The surface this nanobody covers on its target, an ATP-dependent DNA ligase from Actinomycetes, is made up largely of glycine-rich loops, together with short stretches of strand and part of a helix.

The target sequence: MAAAGEQGLEGVVAKRLDSPYQPGIRSRLWVKTPRNATTEVVVCGWKPGAGRRSGIIGALLLGAHDRAGRLVYLGKVGTGFTHRMLADLGERLGPLRRADPPFDGPVPRPDARDATWVEPRLVGDVEYRTLSPDGRLRHPAWRGLRSDKDPRQVAVPA

The starting nanobody: EVKLVESGGGLVQPGGSLRLSCAASGRTFIIEATGWYRQTPGKQRDLVAGIARNGRTEYGDSVKGRFTISRDNTKNTVYLQMNSLKPEDTAVYYCAAIANPRGENDMDGYWGQGTQVTVSS

Folding the sequences together gives this model.
Amino acid sequence: MAAAGEQGLEGVVAKRLDSPYQPGIRSRLWVKTPRNATTEVVVCGWKPGAGRRSGIIGALLLGAHDRAGRLVYLGKVGTGFTHRMLADLGERLGPLRRADPPFDGPVPRPDARDATWVEPRLVGDVEYRTLSPDGRLRHPAWRGLRSDKDPRQVAVPA
Amino acid sequence: EVKLVESGGGLVQPGGSLRLSCAASGRTFIIEATGWYRQTPGKQRDLVAGIARNGRTEYGDSVKGRFTISRDNTKNTVYLQMNSLKPEDTAVYYCAAIANPRGENDMDGYWGQGTQVTVSS
Repeated sequence: MAAAGEQGLEGVVAKRLDSPYQPGIRSRLWVKTPRNATTEVVVCGWKPGAGRRSGIIGALLLGAHDRAGRLVYLGKVGTGFTHRMLADLGERLGPLRRADPPFDGPVPRPDARDATWVEPRLVGDVEYRTLSPDGRLRHPAWRGLRSDKDPRQVAVPA
Repeated sequence: EVKLVESGGGLVQPGGSLRLSCAASGRTFIIEATGWYRQTPGKQRDLVAGIARNGRTEYGDSVKGRFTISRDNTKNTVYLQMNSLKPEDTAVYYCAAIANPRGENDMDGYWGQGTQVTVSS
């Protein structure tokens, strides 16, 4: 359908409400999808969901190594999870618990509050849009664990 | 806030069936996934089944083939059909939902109050 690409169907508003990122009506100007990048990250901690006593993870706290080899904080991710992913993470993160943050630098106080820290041994994939000037992944989405990667070699994305 | 109300629990003999319902109401956020968990005294809640917004389903190993999760979007209700019930399925069953009302860096979980399922002769 040639016309569908440039009006209602290409810019199907209802589909955009159900799709991971397809806003706008003007098909070329308003529905441009930002280029998403993927990076490997080290899972360094987790936070519970806000205001609840549950065991459900509310966010993962992410790290990677800078050029000096220091493990630095990349921000947190709270979307892209399924209940199965959360159950699997719960099983894997429990044995890795540690008392102190694994980072070689500070974590912002709001992000560190109520965090459970873990040994930086699990590597995962995160989609994101940009890296902020202060080194945080913007618009992150969790994509799953990687068992084939050495966490010590996971570097801050360029 | 999303409010979750479970129903359909009860006492059933081994080999029987029950259908649990989880009705969601209240202020509307898009729910990313709904799941059923169960808990026996002294243990953590275990995932029984989940259904994501896109319809993908997931099951715990002990219930695969016997339990089916489904969703009726017109009623904002998620169902757990439990067949071939065993005494080991005795537990409090909780409905849970995850959503991102404060943005993609944090997710919130919502729990129902739970419904007792007892499988015994």

Residues are numbered sequentially along each chain, without an antibody numbering scheme. All structures, and the effect of every substitution, are inferred from computational prediction and have not been measured. Each step is made from the running best and compared with it, beginning with the starting nanobody.

The first step puts proline in place of Asp106, in the binder's third complementarity-determining region (CDR3). The starting design has no reliable position on the target, so the aspartate has no known partner. Predicted binding is reduced. The variant cannot be placed reliably either, leaving it unclear whether the lost charge or the stiffer backbone matters.

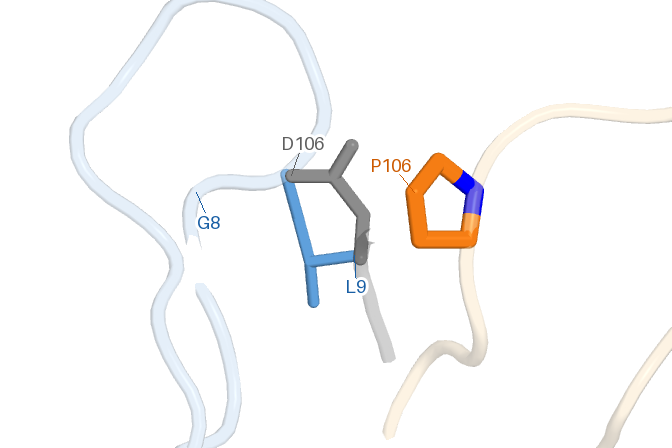
Proline in place of binder Asp106 near target Gly8 and Leu9, with the old binder laid onto the new pose, the old side chain gray, the new one orange and target residues blue. Only one of the repeated predictions is pictured each time, with dashes for its possible hydrogen bonds; the text counts only contacts that most of the models share.

Next comes glycine in place of Asn105, the neighboring CDR3 residue, whose contacts are likewise unknown. This variant is predicted to bind more weakly. Glycine removes an amide and loosens the backbone, but there is no dependable complex against which to check either explanation.

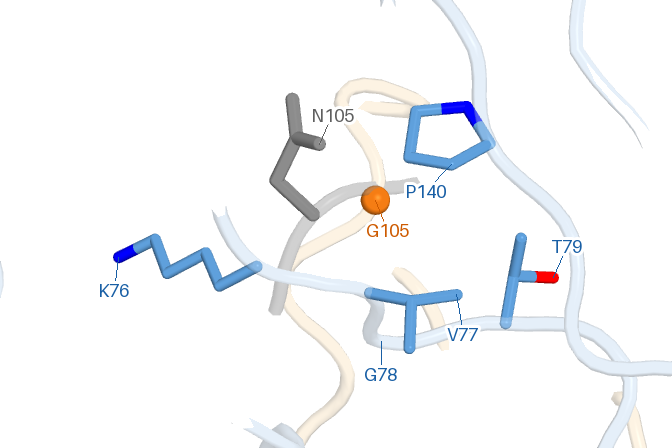
Glycine in place of binder Asn105, with target Lys76, Val77, Gly78 and Thr79.

The third step makes three CDR3 substitutions: serine in place of Glu104, leucine in place of Met107 and glutamate in place of Asp108. Together they are expected to reduce affinity. The binder's position stays uncertain, and the loss cannot be assigned to any one of them.

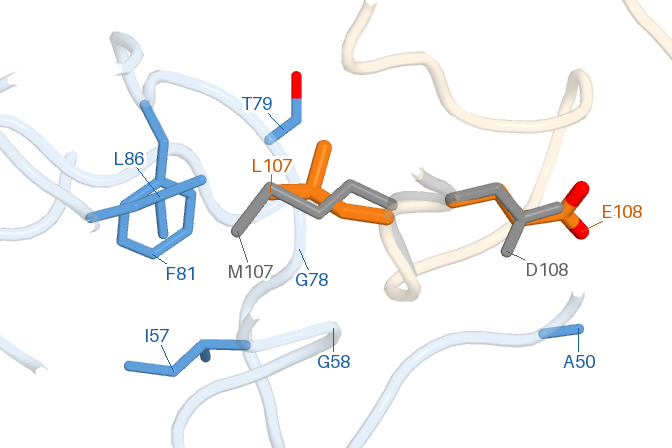
Leucine in place of binder Met107 and glutamate in place of Asp108, with target Ala50, Gly58, Phe81 and Leu86.

Threonine in place of Asn100 exchanges one small polar side chain for another in CDR3. Predicted affinity falls. Threonine branches close to the backbone and may bias the loop's shape, though no trustworthy contacts support that inference.

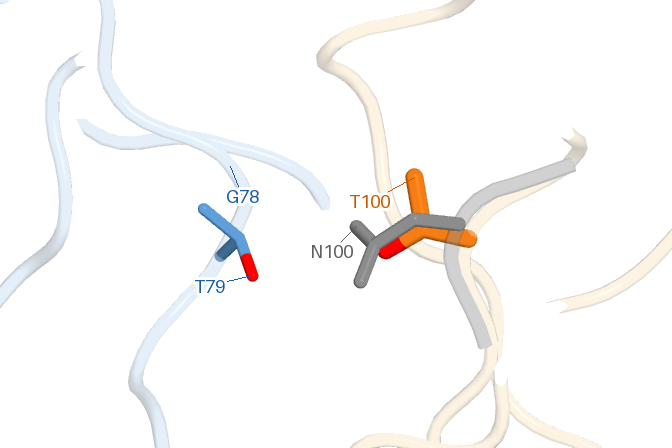
Threonine in place of binder Asn100, with target Gly78 and Thr79.

The fifth step combines valine in place of Glu32 in CDR1 with aspartate in place of Asn105 and tyrosine in place of Asp108 in CDR3. The result is predicted to bind more weakly than the start. Charge and bulk both change, and the binder still has no settled position that could explain the outcome.

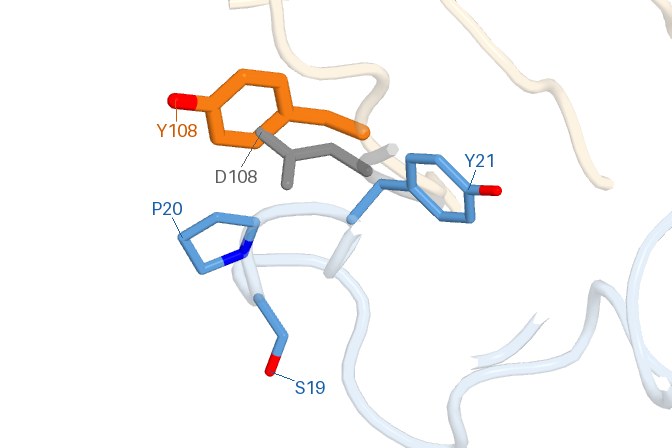
Tyrosine in place of binder Asp108 near target Ser19, Pro20 and Tyr21, with the old binder laid onto the new pose.

Isoleucine in place of Asn100 brings a hydrophobic side chain to that CDR3 position. It is expected to reduce affinity, and the complex remains ill defined. Isoleucine and threonine both lack the amide and both branch at the beta carbon, so either feature could underlie their shared outcome.

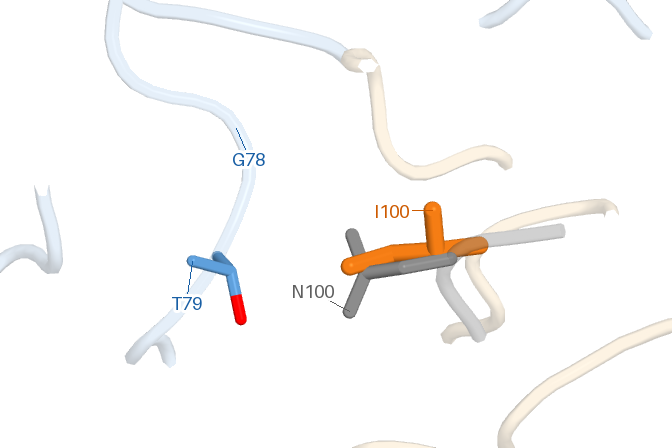
Isoleucine in place of binder Asn100, with target Gly78 and Thr79.

The seventh step puts tryptophan in place of Tyr59 in CDR2, along with valine in place of Ile98 and threonine in place of Glu104 in CDR3. Predicted binding is reduced. One side chain grows while two shrink, and their effects cannot be separated or traced to contacts.

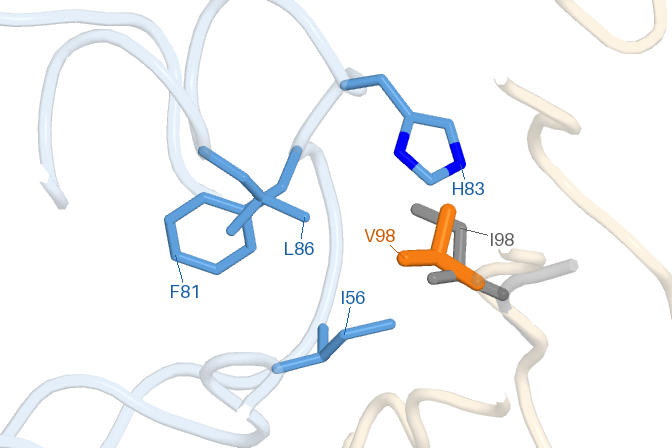
Valine in place of binder Ile98, with target Ile56, Phe81, His83 and Leu86.

Another combination has glutamate in place of Tyr59 in CDR2, with lysine in place of Arg102 and tyrosine in place of Asp108 in CDR3. Weaker binding is predicted. No credible arrangement of the two proteins emerges to show why.

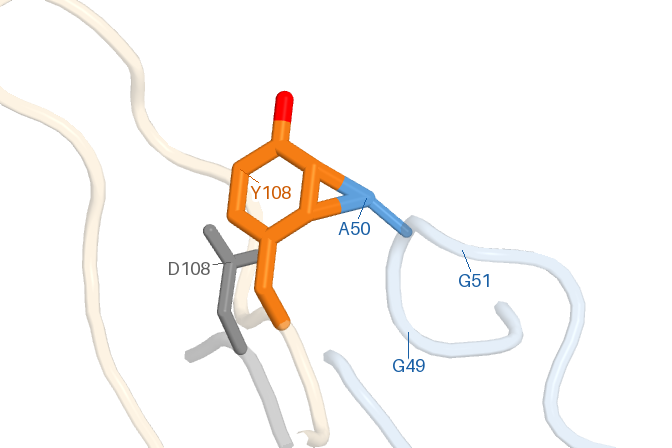
Tyrosine in place of binder Asp108, with target Gly49, Ala50 and Gly51.

Arginine in place of Asn105 gives CDR3 a long, positively charged side chain where it had a short, neutral one. This is expected to reduce affinity. The binder's placement is again doubtful, although the result, like that for glycine, suggests that asparagine suits this position.

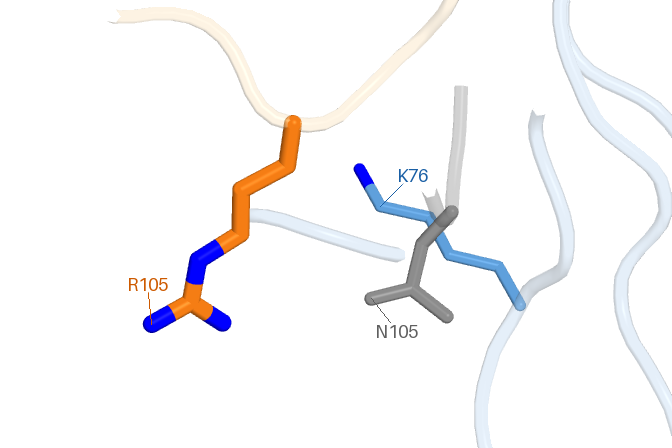
Arginine in place of binder Asn105 near target Lys76, with the old binder laid onto the new pose.

The tenth step puts valine in place of Thr34 and asparagine in place of Gly35 in CDR1, plus glutamine in place of Gly109 in CDR3. The variant is predicted to bind more weakly. Giving side chains to two glycines could crowd their surroundings, but there are no reliable contacts to confirm it. No substitution so far is carried forward, and the start remains the running best.

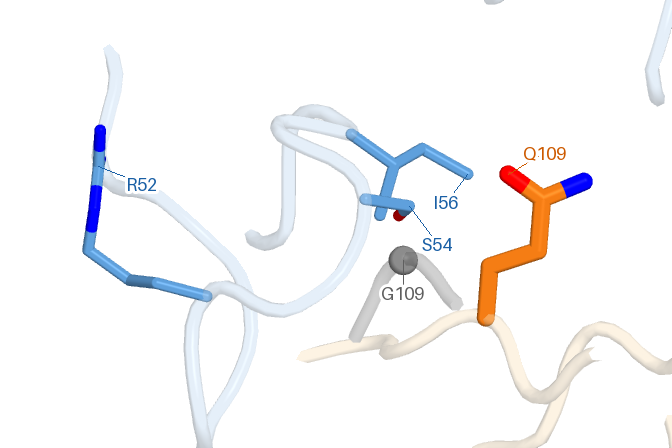
Glutamine in place of binder Gly109, with target Arg52, Ser54 and Ile56.

Glutamate in place of Asp106 keeps the negative charge of this CDR3 residue, which still has no known partner, and lengthens it by one methylene group. Predicted binding is greatly improved, and the variant becomes the running best. The binder now takes a defined position, with its Glu106 lying against target Lys76 and forming a salt bridge to it. A likely reason is reach: glutamate can bring its carboxylate to the lysine, whereas aspartate may fall short and proline has no charge to offer.

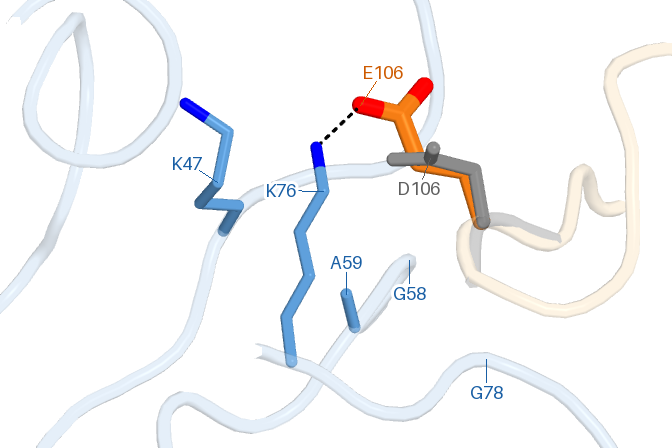
Glutamate in place of binder Asp106, with target Lys47, Gly58 and Lys76.

The twelfth step puts alanine in place of the binder's Arg53 in CDR2, with threonine in place of Glu106 and glutamine in place of Tyr110 in CDR3. Of the old residues, only Glu106 has a consistent partner, target Lys76. This set is expected to reduce affinity sharply and is not kept. The binder shifts on the target: its Thr106 rests against target Gly58 and hydrogen bonds to Lys76, its Gln110 just grazes target Ile56, and its Ala53 makes no lasting contact. Losing the salt bridge is a plausible cause that fits the other variants at position 106, but the accompanying substitutions may contribute.

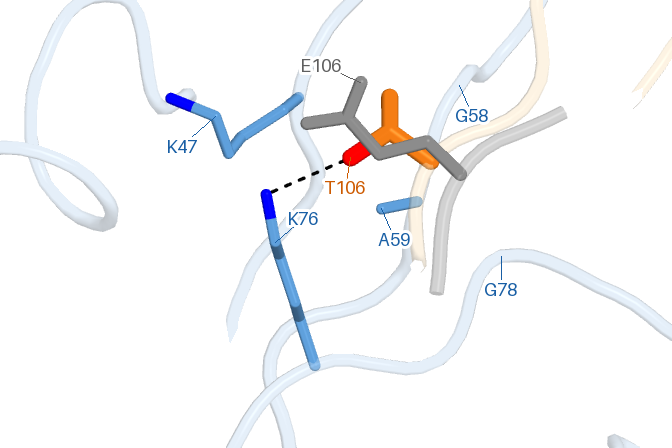
Threonine in place of binder Glu106, with target Lys47, Gly58 and Lys76.

The next step has glutamine in place of Glu32 in CDR1, with leucine in place of Met107 and glutamate in place of Asp108 in CDR3. In the running best, Glu32 hydrogen bonds to target Thr79. Binder Met107 nestles among target Ile57, Gly58, Gly78, Phe81 and Leu86, its backbone paired with that of Gly58, while binder Asp108 touches target Ala50 and hydrogen bonds to its backbone. The variant is predicted to bind far more tightly, so all three substitutions join Glu106 in the running best.

Binder Gln32 now lies against target Thr79 and hydrogen bonds to the backbone of Gly80. Binder Leu107 loses target Ile57, keeps the other contacts and adds a main-chain hydrogen bond with Ala50, which binder Glu108 touches without hydrogen bonding. Elsewhere, the binder's framework Tyr37 gains packing and a hydrogen bond with target Arg53, and its CDR2 Glu58 bonds to the backbone of target His83.

Glutamine can donate a hydrogen bond where a carboxylate cannot, and leucine may seat the loop more firmly on the hydrophobic patch, but no single substitution can take the credit. The same Leu107 and Glu108 were part of a loss in the third step, alongside Glu32, Ser104 and Asp106, so the surrounding sequence appears to matter.

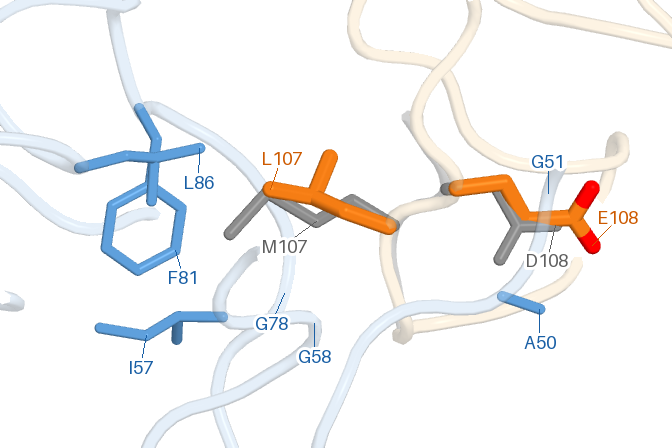
Leucine in place of binder Met107 and glutamate in place of Asp108, with target Ala50, Ile57, Gly58, Phe81 and Leu86.

Glycine in place of Asn105 is now tried in this background, where the CDR3 asparagine hydrogen bonds to the backbone of target Lys76 and Gly78 and leans on Val77. Predicted binding is reduced, and Asn105 stays. Glycine makes only a glancing contact with target Gly78, which suggests that the amide helps fasten the loop to the target's main chain. The earlier losses with glycine, arginine and the aspartate-containing combination are consistent with that reading.

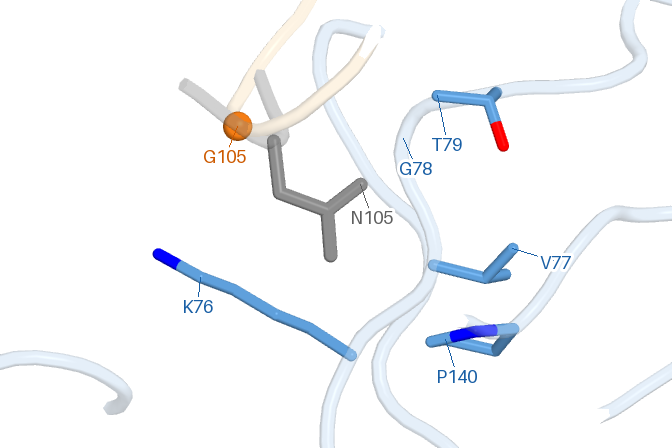
Glycine in place of binder Asn105, with target Lys76, Val77, Gly78 and Pro140.

The fifteenth step puts glycine in place of Ile98, a CDR3 residue that sits against target Phe81, Thr82, His83 and Leu86, where a loop runs into the helix. The variant is predicted to bind much more weakly and is set aside. It can no longer be placed reliably on the target, probably because glycine removes hydrophobic packing and frees the base of CDR3. The smaller valine also accompanied a loss, although it was never tested alone.

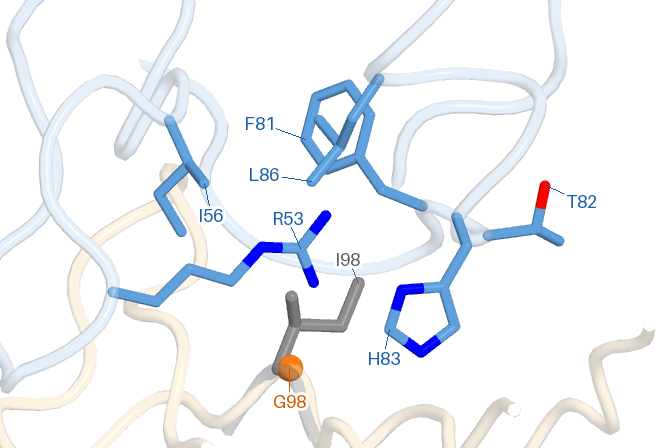
Glycine in place of binder Ile98 near target Phe81, Thr82, His83 and Leu86, with the variant laid onto the earlier design's pose.

The best design in the series is the one from the thirteenth step, which differs from the start by Gln32, Glu106, Leu107 and Glu108. It has a confidently modelled interface and is predicted to bind far more tightly than the starting nanobody.

Its sequence: EVKLVESGGGLVQPGGSLRLSCAASGRTFIIQATGWYRQTPGKQRDLVAGIARNGRTEYGDSVKGRFTISRDNTKNTVYLQMNSLKPEDTAVYYCAAIANPRGENELEGYWGQGTQVTVSS

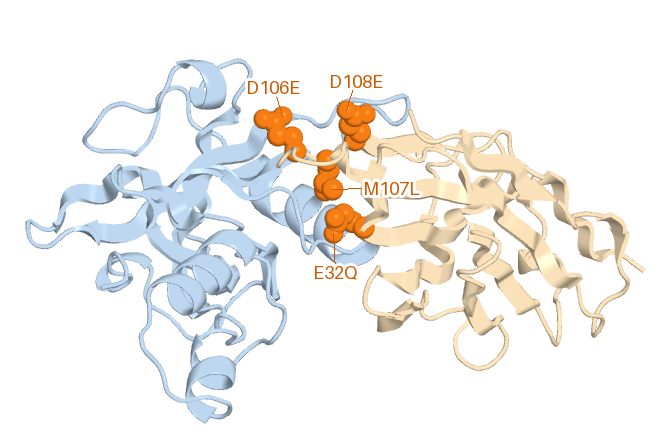
The whole final complex, with the target pale blue, the binder pale orange and the side chains that differ from the start as orange spheres.

Against this target, the predictions favor a binder whose CDR3 combines charge pairing, hydrophobic packing and hydrogen bonds to exposed backbone. The clearest preferences, each supported by a single substitution, are a long acidic side chain at binder position 106 for target Lys76, a bulky aliphatic one at 98 for the patch around target Phe81 and Leu86, and a short amide at 105 for the backbone of target Lys76 and Gly78. Asparagine is also preferred at 100, where it bonds to the backbone of target Gly78. Glutamine at 32, leucine at 107 and glutamate at 108 are favored as a group.

Other contacts appear in the modelled complex but are not tested individually. Binder Tyr37 engages target Arg53 and His83, binder Leu47 and Glu58 meet the start of the helix, the backbone of binder Ala33 and Gly35 bonds to target His83, and that of binder Gly109 pairs with the target loop from Ala50 to Arg53. The predictions disfavor shortening or removing the acid at 106, stripping the side chain from 98 or 105, placing arginine at 105, and putting a beta-branched residue at 100.